# Shaping a nanobody against a Photobacterium DUF3316 protein

The binder, a nanobody, covers a largely helical surface of a DUF3316 domain-containing protein from Photobacterium, where polar, hydrophobic and positively charged side chains sit close together. All structures and binding effects here are computed, and none is measured in a laboratory.

Target sequence: MNKLLVALTTLLISCSTFAFSWDSKQENINLTAGVSDSREGAYQLGRQFASNIEQSSPKKLKRTLGIYEYGLKTNSIQIDDSQIEVDEFSTAQGDVKYRAVVNVGYSYDIREANNR

Starting nanobody: QVQLVETGGGLVQAGGSLRLSCAASGRTIRGMAMAWFRQAPGTEREFVALIKVNGDTEYADSVKGRFVISRDNDKNMAYLQMNSLKSEDTAIYYCGADLLPVGSNLYSEEEYDYWGQGTQVTVSS

Folding the sequences together gives this model.
């Protein structure tokens, strides 16, 4: 029930920003974190990768997430969630491996296009 | 958090060799790029060598052919083998780690998120 915290966060990001023509975008991306000989090893790689993303600068996040939007407010990039998925696969030689894939949900602000 | 501790520095005669070690703790270095930089008194920190996630290496021109960077991900270590040392190599050597090196300019010290405290290398003539 504390709407002030939600409103304050919204105000910090978008305080009266409708008058300033900002848009918010929300996206997902799958990023490969690595391959392991075990399922638990792959989950560990995924957790480490997700943690590294959480601790990275906005500049690094922009690059890693592939955000090339005109008018991007780089410091608005935030990680909303991440989920680790492990895919089992076999090499042609018959070796079983495990690939960690991190699905990253993220959001950011952009300036509205001037040709609307 | 990643903590980096350099060891292996010291006093060595010109033409001699040293091997620097960088022990990492807190997190595996497997997903990181690792580098060595150095700083002599009155100068800015300069790039020496880097090693990418995939094991590829690059070197400053001043050390090519004399220094070899390597890594051991299982031991969470990076190394710098320094051969044919010259007085110009005298500096504090720092180990750096880049947590998320995709698209990073690894020659630039700003890309590295963690640094050790450094180890002194002194080359006497």
């Amino acid at each position: 029930m504390n709407k002030l915290l939600v409103a304050l966060t919204t105000l910090l990001i978008s305080c009266s920003t409708f008058a300033f023509s900002w848009d918010s975008k929300q996206e997902n991306i799958n990023l490969t974190a690595g391959v392991s000989d075990s399922r638990e090893g792959a989950y560990q790689l995924g957790r480490q990768f997700a943690s590294n993303i959480e601790q990275s600068s906005p500049k690094k996040l922009k690059r890693t997430l592939g955000i090339y939007e005109y008018g991007l407010k780089t410091n608005s990039i935030q990680i909303d969630d991440s989920q680790i998925e492990v895919d089992e696969f076999s090499t042609a030689q018959g070796d079983v491996k495990y690939r960690a894939v991190v699905n990253v949900g993220y959001s950011y602000d952009i300036r509205e296009a001037n040709n609307r | 958090q990643v903590q980096l501790v350099e060891t292996g520095g010291g006093l060595v005669q010109a033409g001699g060799s040293l091997r620097l070690s960088c022990a990492a703790s807190g997190r595996t270095i497997r997903g990181m790029a690792m580098a060595w930089f150095r700083q002599a008194p009155g100068t800015e920190r300069e790039f020496v060598a880097l090693i990418k996630v995939n094991g590829d290496t690059e070197y400053a021109d001043s050390v090519k052919g004399r220094f070899v960077i390597s890594r051991d991900n299982d031991k969470n270590m990076a190394y710098l083998q320094m051969n044919s040392l010259k007085s110009e190599d005298t500096a504090i050597y720092y180990c750096g780690a880049d947590l998320l090196p995709v698209g990073s300019n690894l020659y630039s010290e700003e890309e590295y998120d963690y640094w050790g405290q450094g180890t002194q290398v002194t080359v006497s003539s």

Numbering is sequential along each chain, with no antibody scheme. Initially, the binder's CDR1 loop meets the target near Q48 and N52, while CDR3 reaches F49, K60, R63 and T64. Each round mutates the template, the best binder so far.

## Round 1

Binder L100, in CDR3, packs against target F49, I53 and T64. What does L to F at position 100 do?

Result: A large predicted loss, with no reliable pose. The rigid ring probably cannot fit where leucine does.

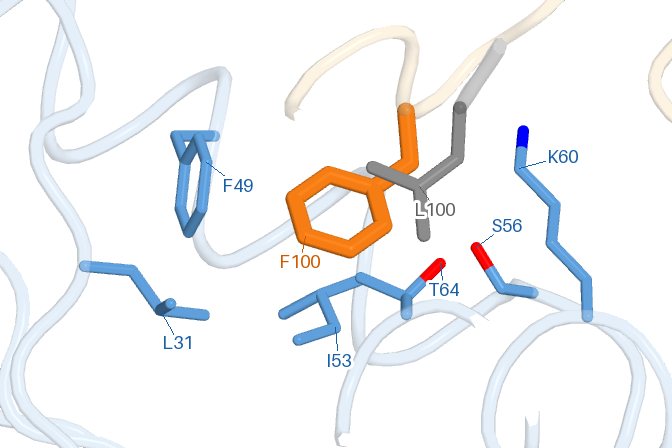
L to F at position 100 near target F49, I53 and T64, with the old side chain gray, the new one orange and target residues blue. Only one of the repeated predictions is pictured each time, with dashes for its possible hydrogen bonds; the text follows the consensus of the predictions, so the two can differ.

## Round 2

Four mutations come together: A to V at position 33, V to F at 53, V to I at 102 and S to G at 104. Binder A33 and V53 lack steady contacts, V102 grazes target R63 and T64, and S104 hydrogen-bonds to R63. Does the balance move?

Result: Predicted affinity is essentially unchanged, so the template stays. Binder I102 packs on target F49 and bonds to R63 through its backbone, while G104 only brushes R63. Positions 33 and 53 remain unengaged. Gains and losses may cancel.

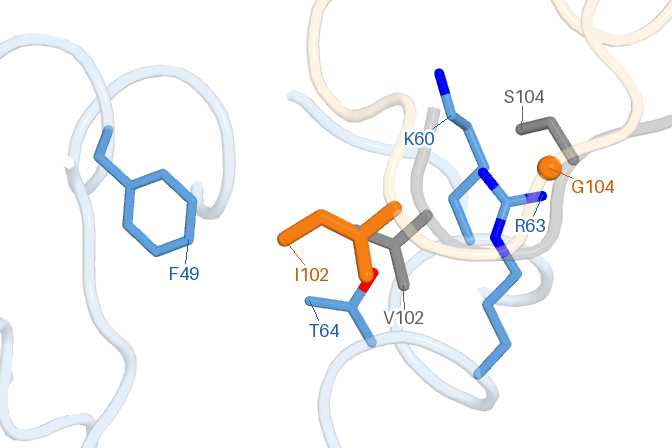
V to I at position 102 and S to G at 104, near target F49 and R63.

## Round 3

Binder R30, in CDR1, has no lasting target contact. Does R to I at position 30 matter?

Result: The predicted gain is large, and I30 enters the template. It packs against target Q44 and Q48. A compact hydrophobic group likely settles against the helix more readily than a flexible, charged arginine.

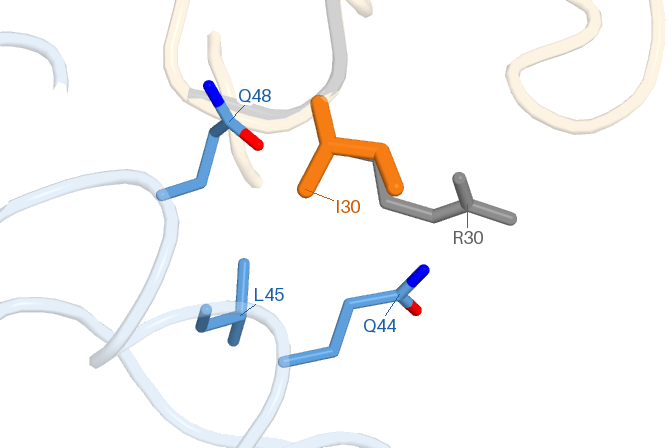
R to I at position 30 near target Q44 and Q48, with the old binder laid onto the new pose.

## Round 4

Binder D98, in CDR3, forms a salt bridge with target K60. How does D to Y at position 98 fare?

Result: Predicted affinity decreases sharply, and no dependable pose emerges. Tyrosine adds bulk and removes the charge that pairs with lysine; either could be responsible.

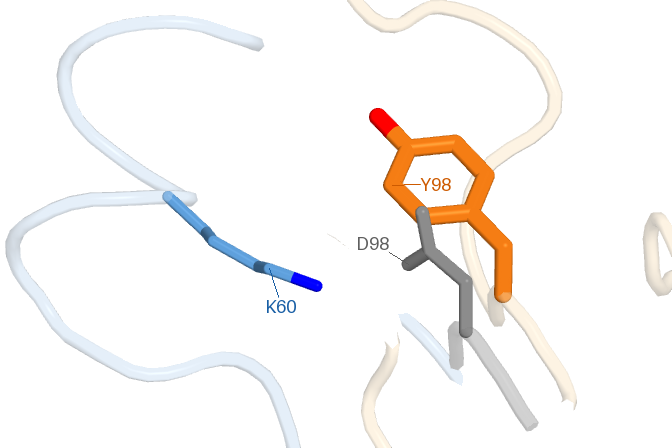
D to Y at position 98, beside target K60.

## Round 5

Binder R27 hydrogen-bonds to target S51 and N52, and L99 bonds to N52 through its backbone and packs on it. Both lean on target Q55. What follows from R to Q at position 27 with L to Q at 99?

Result: The variant scores far below the template in the predictions. Both glutamines keep bonds to target N52, but the S51 and Q55 contacts vanish. That may outweigh new contacts elsewhere, though neither mutation is isolated.

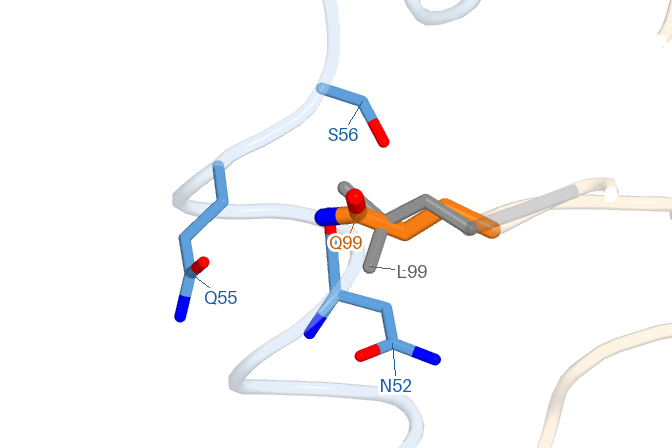
L to Q at position 99, near target N52 and Q55.

## Round 6

Binder R27 holds target S51, N52 and Q55, V53 has no steady partner, S104 bonds to target R63, and D113 pairs with target K60. What about R to G at position 27, V to T at 53, S to R at 104 and D to T at 113?

Result: The predicted effect is strongly negative, and the pose shifts. Binder G27 only grazes target Q48, T53 and R104 find no stable partner, and T113 rests on target Q55. Losing hydrogen bonds and a salt bridge together plausibly explains it.

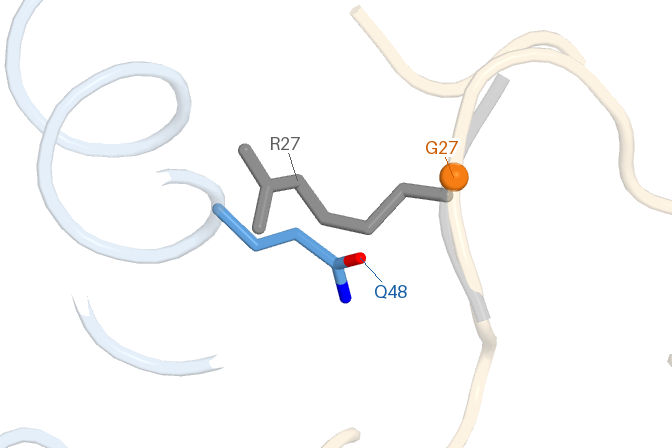
R to G at position 27 near target Q48, with the old binder laid onto the new pose.

## Round 7

This round makes R to Q at position 27, N to L at 54, L to A at 100 and V to G at 102. Binder R27 contacts target S51, N52 and Q55, while N54, in CDR2, is unengaged. Binder L100 packs on target F49, I53, S56 and T64, and V102 on F49. How does the combination compare?

Result: Predicted affinity increases, and all four mutations join the template. In a shifted pose, binder Q27 hydrogen-bonds to target Q48 and N52, L54 packs on target T32, and the A100 backbone bonds to target T64. Binder G102 skims target L31 and T64, P101 meets target F49, and I30 moves onto target G34 and L45. Smaller side chains may let CDR3 seat differently, but no single mutation can claim the credit.

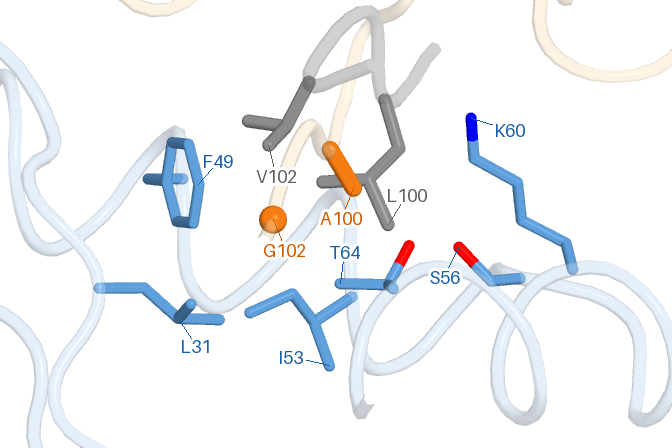
L to A at position 100 and V to G at 102, near target L31, F49 and T64.

## Round 8

Binder G31, in CDR1, lightly touches target A33 and F49. What happens with G to N at position 31?

Result: A predicted loss. Binder N31 hydrogen-bonds to the target's A33 backbone and Q48 and packs on F49, yet binder I30 leaves target G34. The added side chain seems to displace its neighbor, so extra contacts need not help.

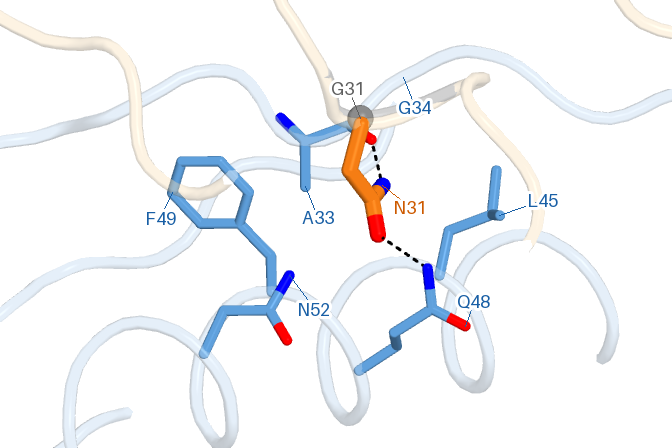
G to N at position 31, near target A33, Q48 and F49.

## Round 9

Binder G102 grazes target L31 and T64, and the E110 backbone bonds to target R63. What comes of G to A at position 102 with E to F at 110?

Result: Predicted affinity falls steeply, leaving no trustworthy pose. A methyl group may crowd the reseated loop, or losing an acid near target R63 may hurt; the two cannot be separated.

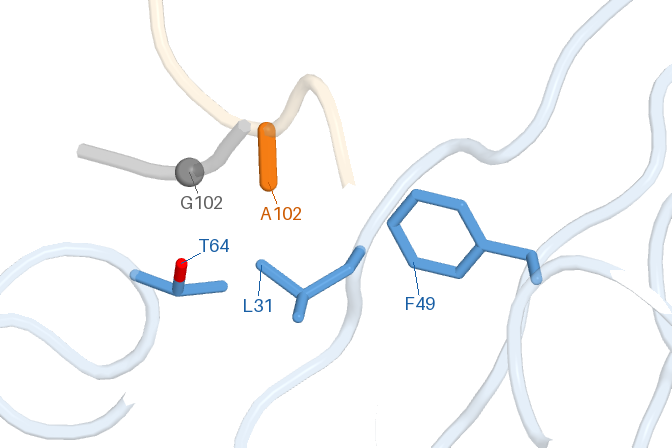
G to A at position 102, near target L31, F49 and T64.

## Round 10

Binder A100 bonds to target T64 through its backbone. What does A to M at position 100 bring?

Result: The predicted loss is large, and the complex has no convincing pose. Although the earlier pose accommodated leucine, this one probably leaves little room for a long side chain.

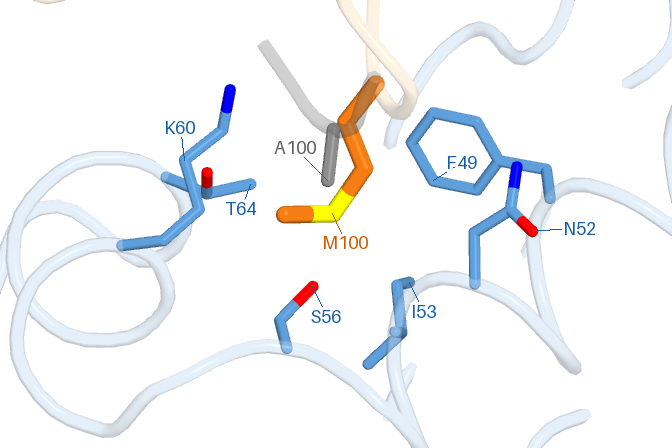
A to M at position 100, near target F49, I53 and T64.

## Round 11

Binder G31 brushes target A33 and F49, while L99 packs on target N52 and bonds to it through the backbone. How do G to A at position 31 and L to G at 99 fare?

Result: The pair scores well below the template in the model. Binder G99 keeps the bond but loses the packing, and may loosen the loop. Binder A31 grazes target A33 and L45, and I30 again parts from target G34.

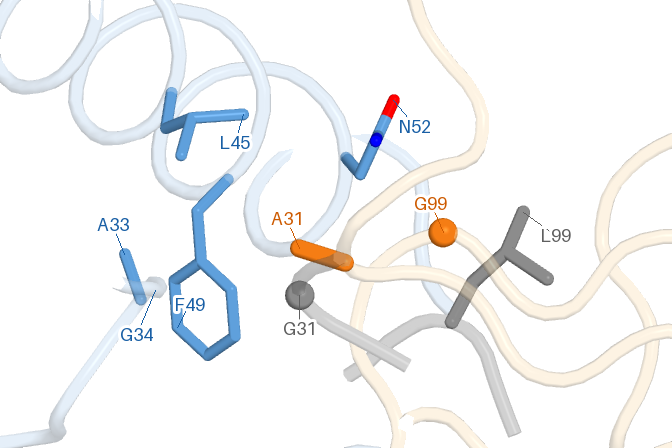
L to G at position 99 and G to A at 31, near target A33, L45 and N52.

## Round 12

Binder G31 skims target A33 and F49, while L99, A100 and S104 contact target N52, T64 and R63 respectively. What if we make G to P at position 31, L to F at 99, A to M at 100 and S to G at 104?

Result: Predicted affinity drops heavily as the pose moves. Binder F99 and M100 pack widely around target F49, P31 meets target L45, and G104 disengages. Binder I30 and L54 lose their packing, suggesting that bulk in CDR3 pries the other loops away.

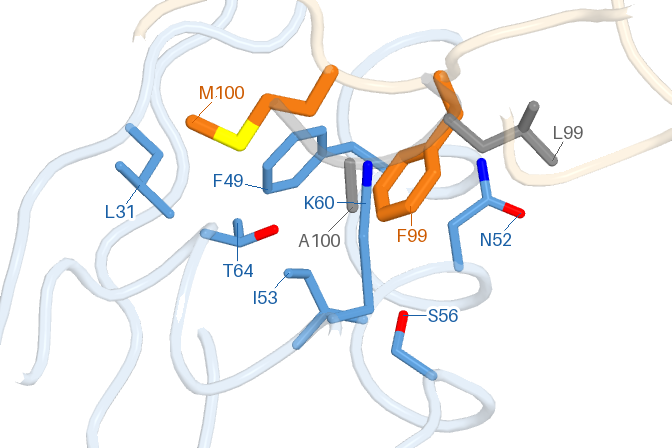
A to M at position 100 and L to F at 99, near target F49, N52 and T64.

## Round 13

Binder D98 pairs with target K60, and S104 rests on target R63. Where do D to Q at position 98 and S to W at 104 lead?

Result: To a large predicted loss, without a reliable pose. Glutamine cannot form the salt bridge, and tryptophan may be too bulky; either might suffice.

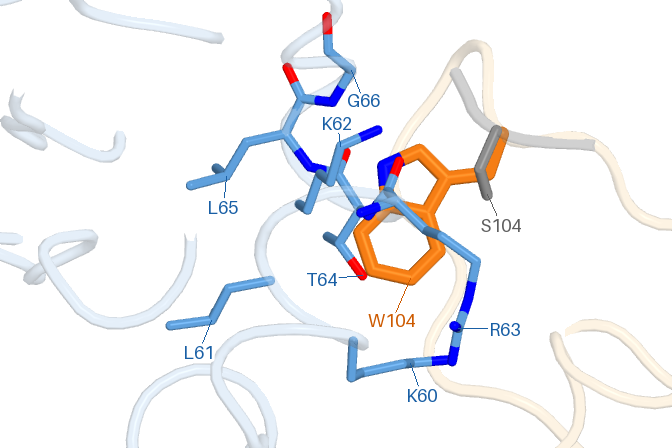
S to W at position 104 near target R63 and T64, with the variant laid onto the earlier design's pose.

## Round 14

Binder I30 packs on target G34 and L45, and P101 on target F49. Binder E110 bonds to target R63, and E111 forms salt bridges with K60 and R63. What is the effect of I to L at position 30, P to M at 101, E to P at 110 and E to K at 111?

Result: The predicted effect is severely negative, and no pose is credible. Placing lysine beside two positive target residues is a likely cause, though the other mutations may contribute.

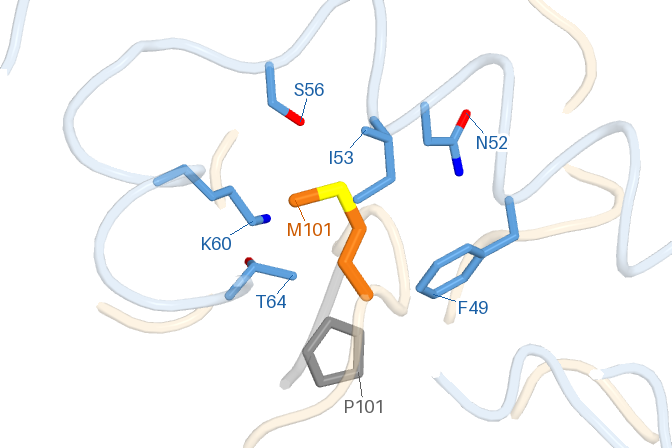
P to M at position 101, near target F49, I53 and T64.

## Round 15

The binder's A100 backbone bonds to target T64, and G102 grazes target L31 and T64. How do A to S at position 100 and G to T at 102 compare?

Result: Predicted affinity decreases greatly. Binder S100 packs on target F49 and bonds to K60, and T102 packs on target L31 and T64. However, binder Q27, I30 and L54 lose target N52, G34 and T32 respectively. Even modest additions here appear to unsettle distant contacts.

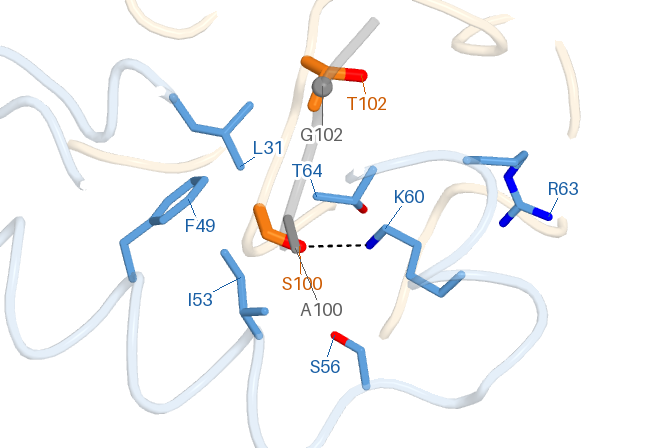
A to S at position 100 and G to T at 102, near target L31, F49, K60 and T64.

## Round 16

Binder L99 packs on and bonds to target N52, while E111 pairs with target K60 and R63. What do L to Q at position 99 and E to D at 111 do?

Result: A predicted gain, and both mutations enter the template. Binder Q99 preserves the N52 contacts. Binder D111 keeps the backbone bond to K60 and the R63 salt bridge, and packs on R63, but loses the K60 bridge. The contacts do not clearly explain the gain. Both Q27 and Q99 appear in round 5's loss, so context evidently matters.

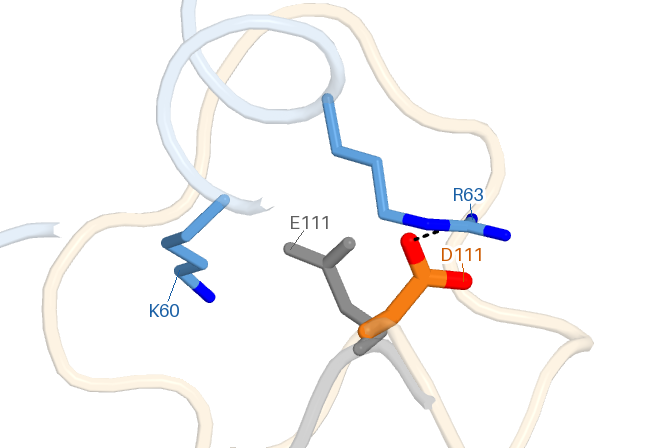
E to D at position 111, beside target K60 and R63.

## Round 17

Binder G31 brushes target A33 and F49, L54 packs on target T32, D98 pairs with target K60, and G103 shares a backbone bond with target T64. What about G to Q at position 31, L to P at 54, D to N at 98 and G to R at 103?

Result: The predicted loss is large, with a shifted pose. Binder Q31 bonds to the target's V35 backbone, and R103 keeps its bond while packing on target I29 and L65. But binder P54 disengages, N98 only grazes K60, and I30 leaves target G34. These losses probably dominate.

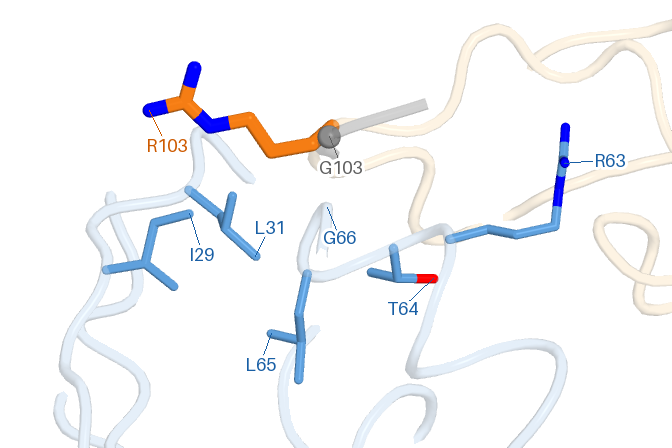
G to R at position 103, near target I29, T64 and L65.

## What this target wants

The best design comes from round 16 and combines the mutations of rounds 3, 7 and 16. Its modelled interface is confident, and its predicted affinity is far above the start's.

Final nanobody: QVQLVETGGGLVQAGGSLRLSCAASGQTIIGMAMAWFRQAPGTEREFVALIKVLGDTEYADSVKGRFVISRDNDKNMAYLQMNSLKSEDTAIYYCGADQAPGGSNLYSEEDYDYWGQGTQVTVSS

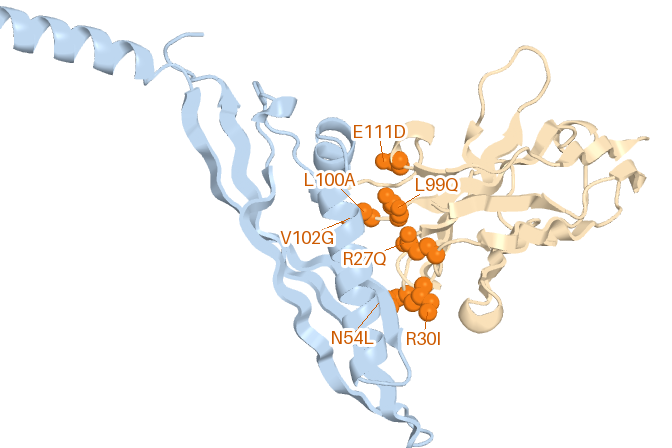
The whole final complex, with the target pale blue, the binder pale orange and side chains that differ from the start as orange spheres.

The predictions favor acids at binder positions 98 and 113 for target K60, and at 110 and 111 for target R63. They favor isoleucine at 30, against target G34 and L45, the only gain traced to a single mutation. With less certainty, they support leucine at 54 against target T32 and glutamines at 27 and 99 beside target N52.

In the final pose, they favor a compact CDR3 tip: binder A100, G103 and S104 make backbone bonds with target T64 and R63, while P101 covers target F49 and G102 stays minimal. They argue against enlarging positions 100 and 102 in this pose, removing the acid at 98, or replacing binder G31, where every substitution tried accompanies the loss of I30's contact with target G34.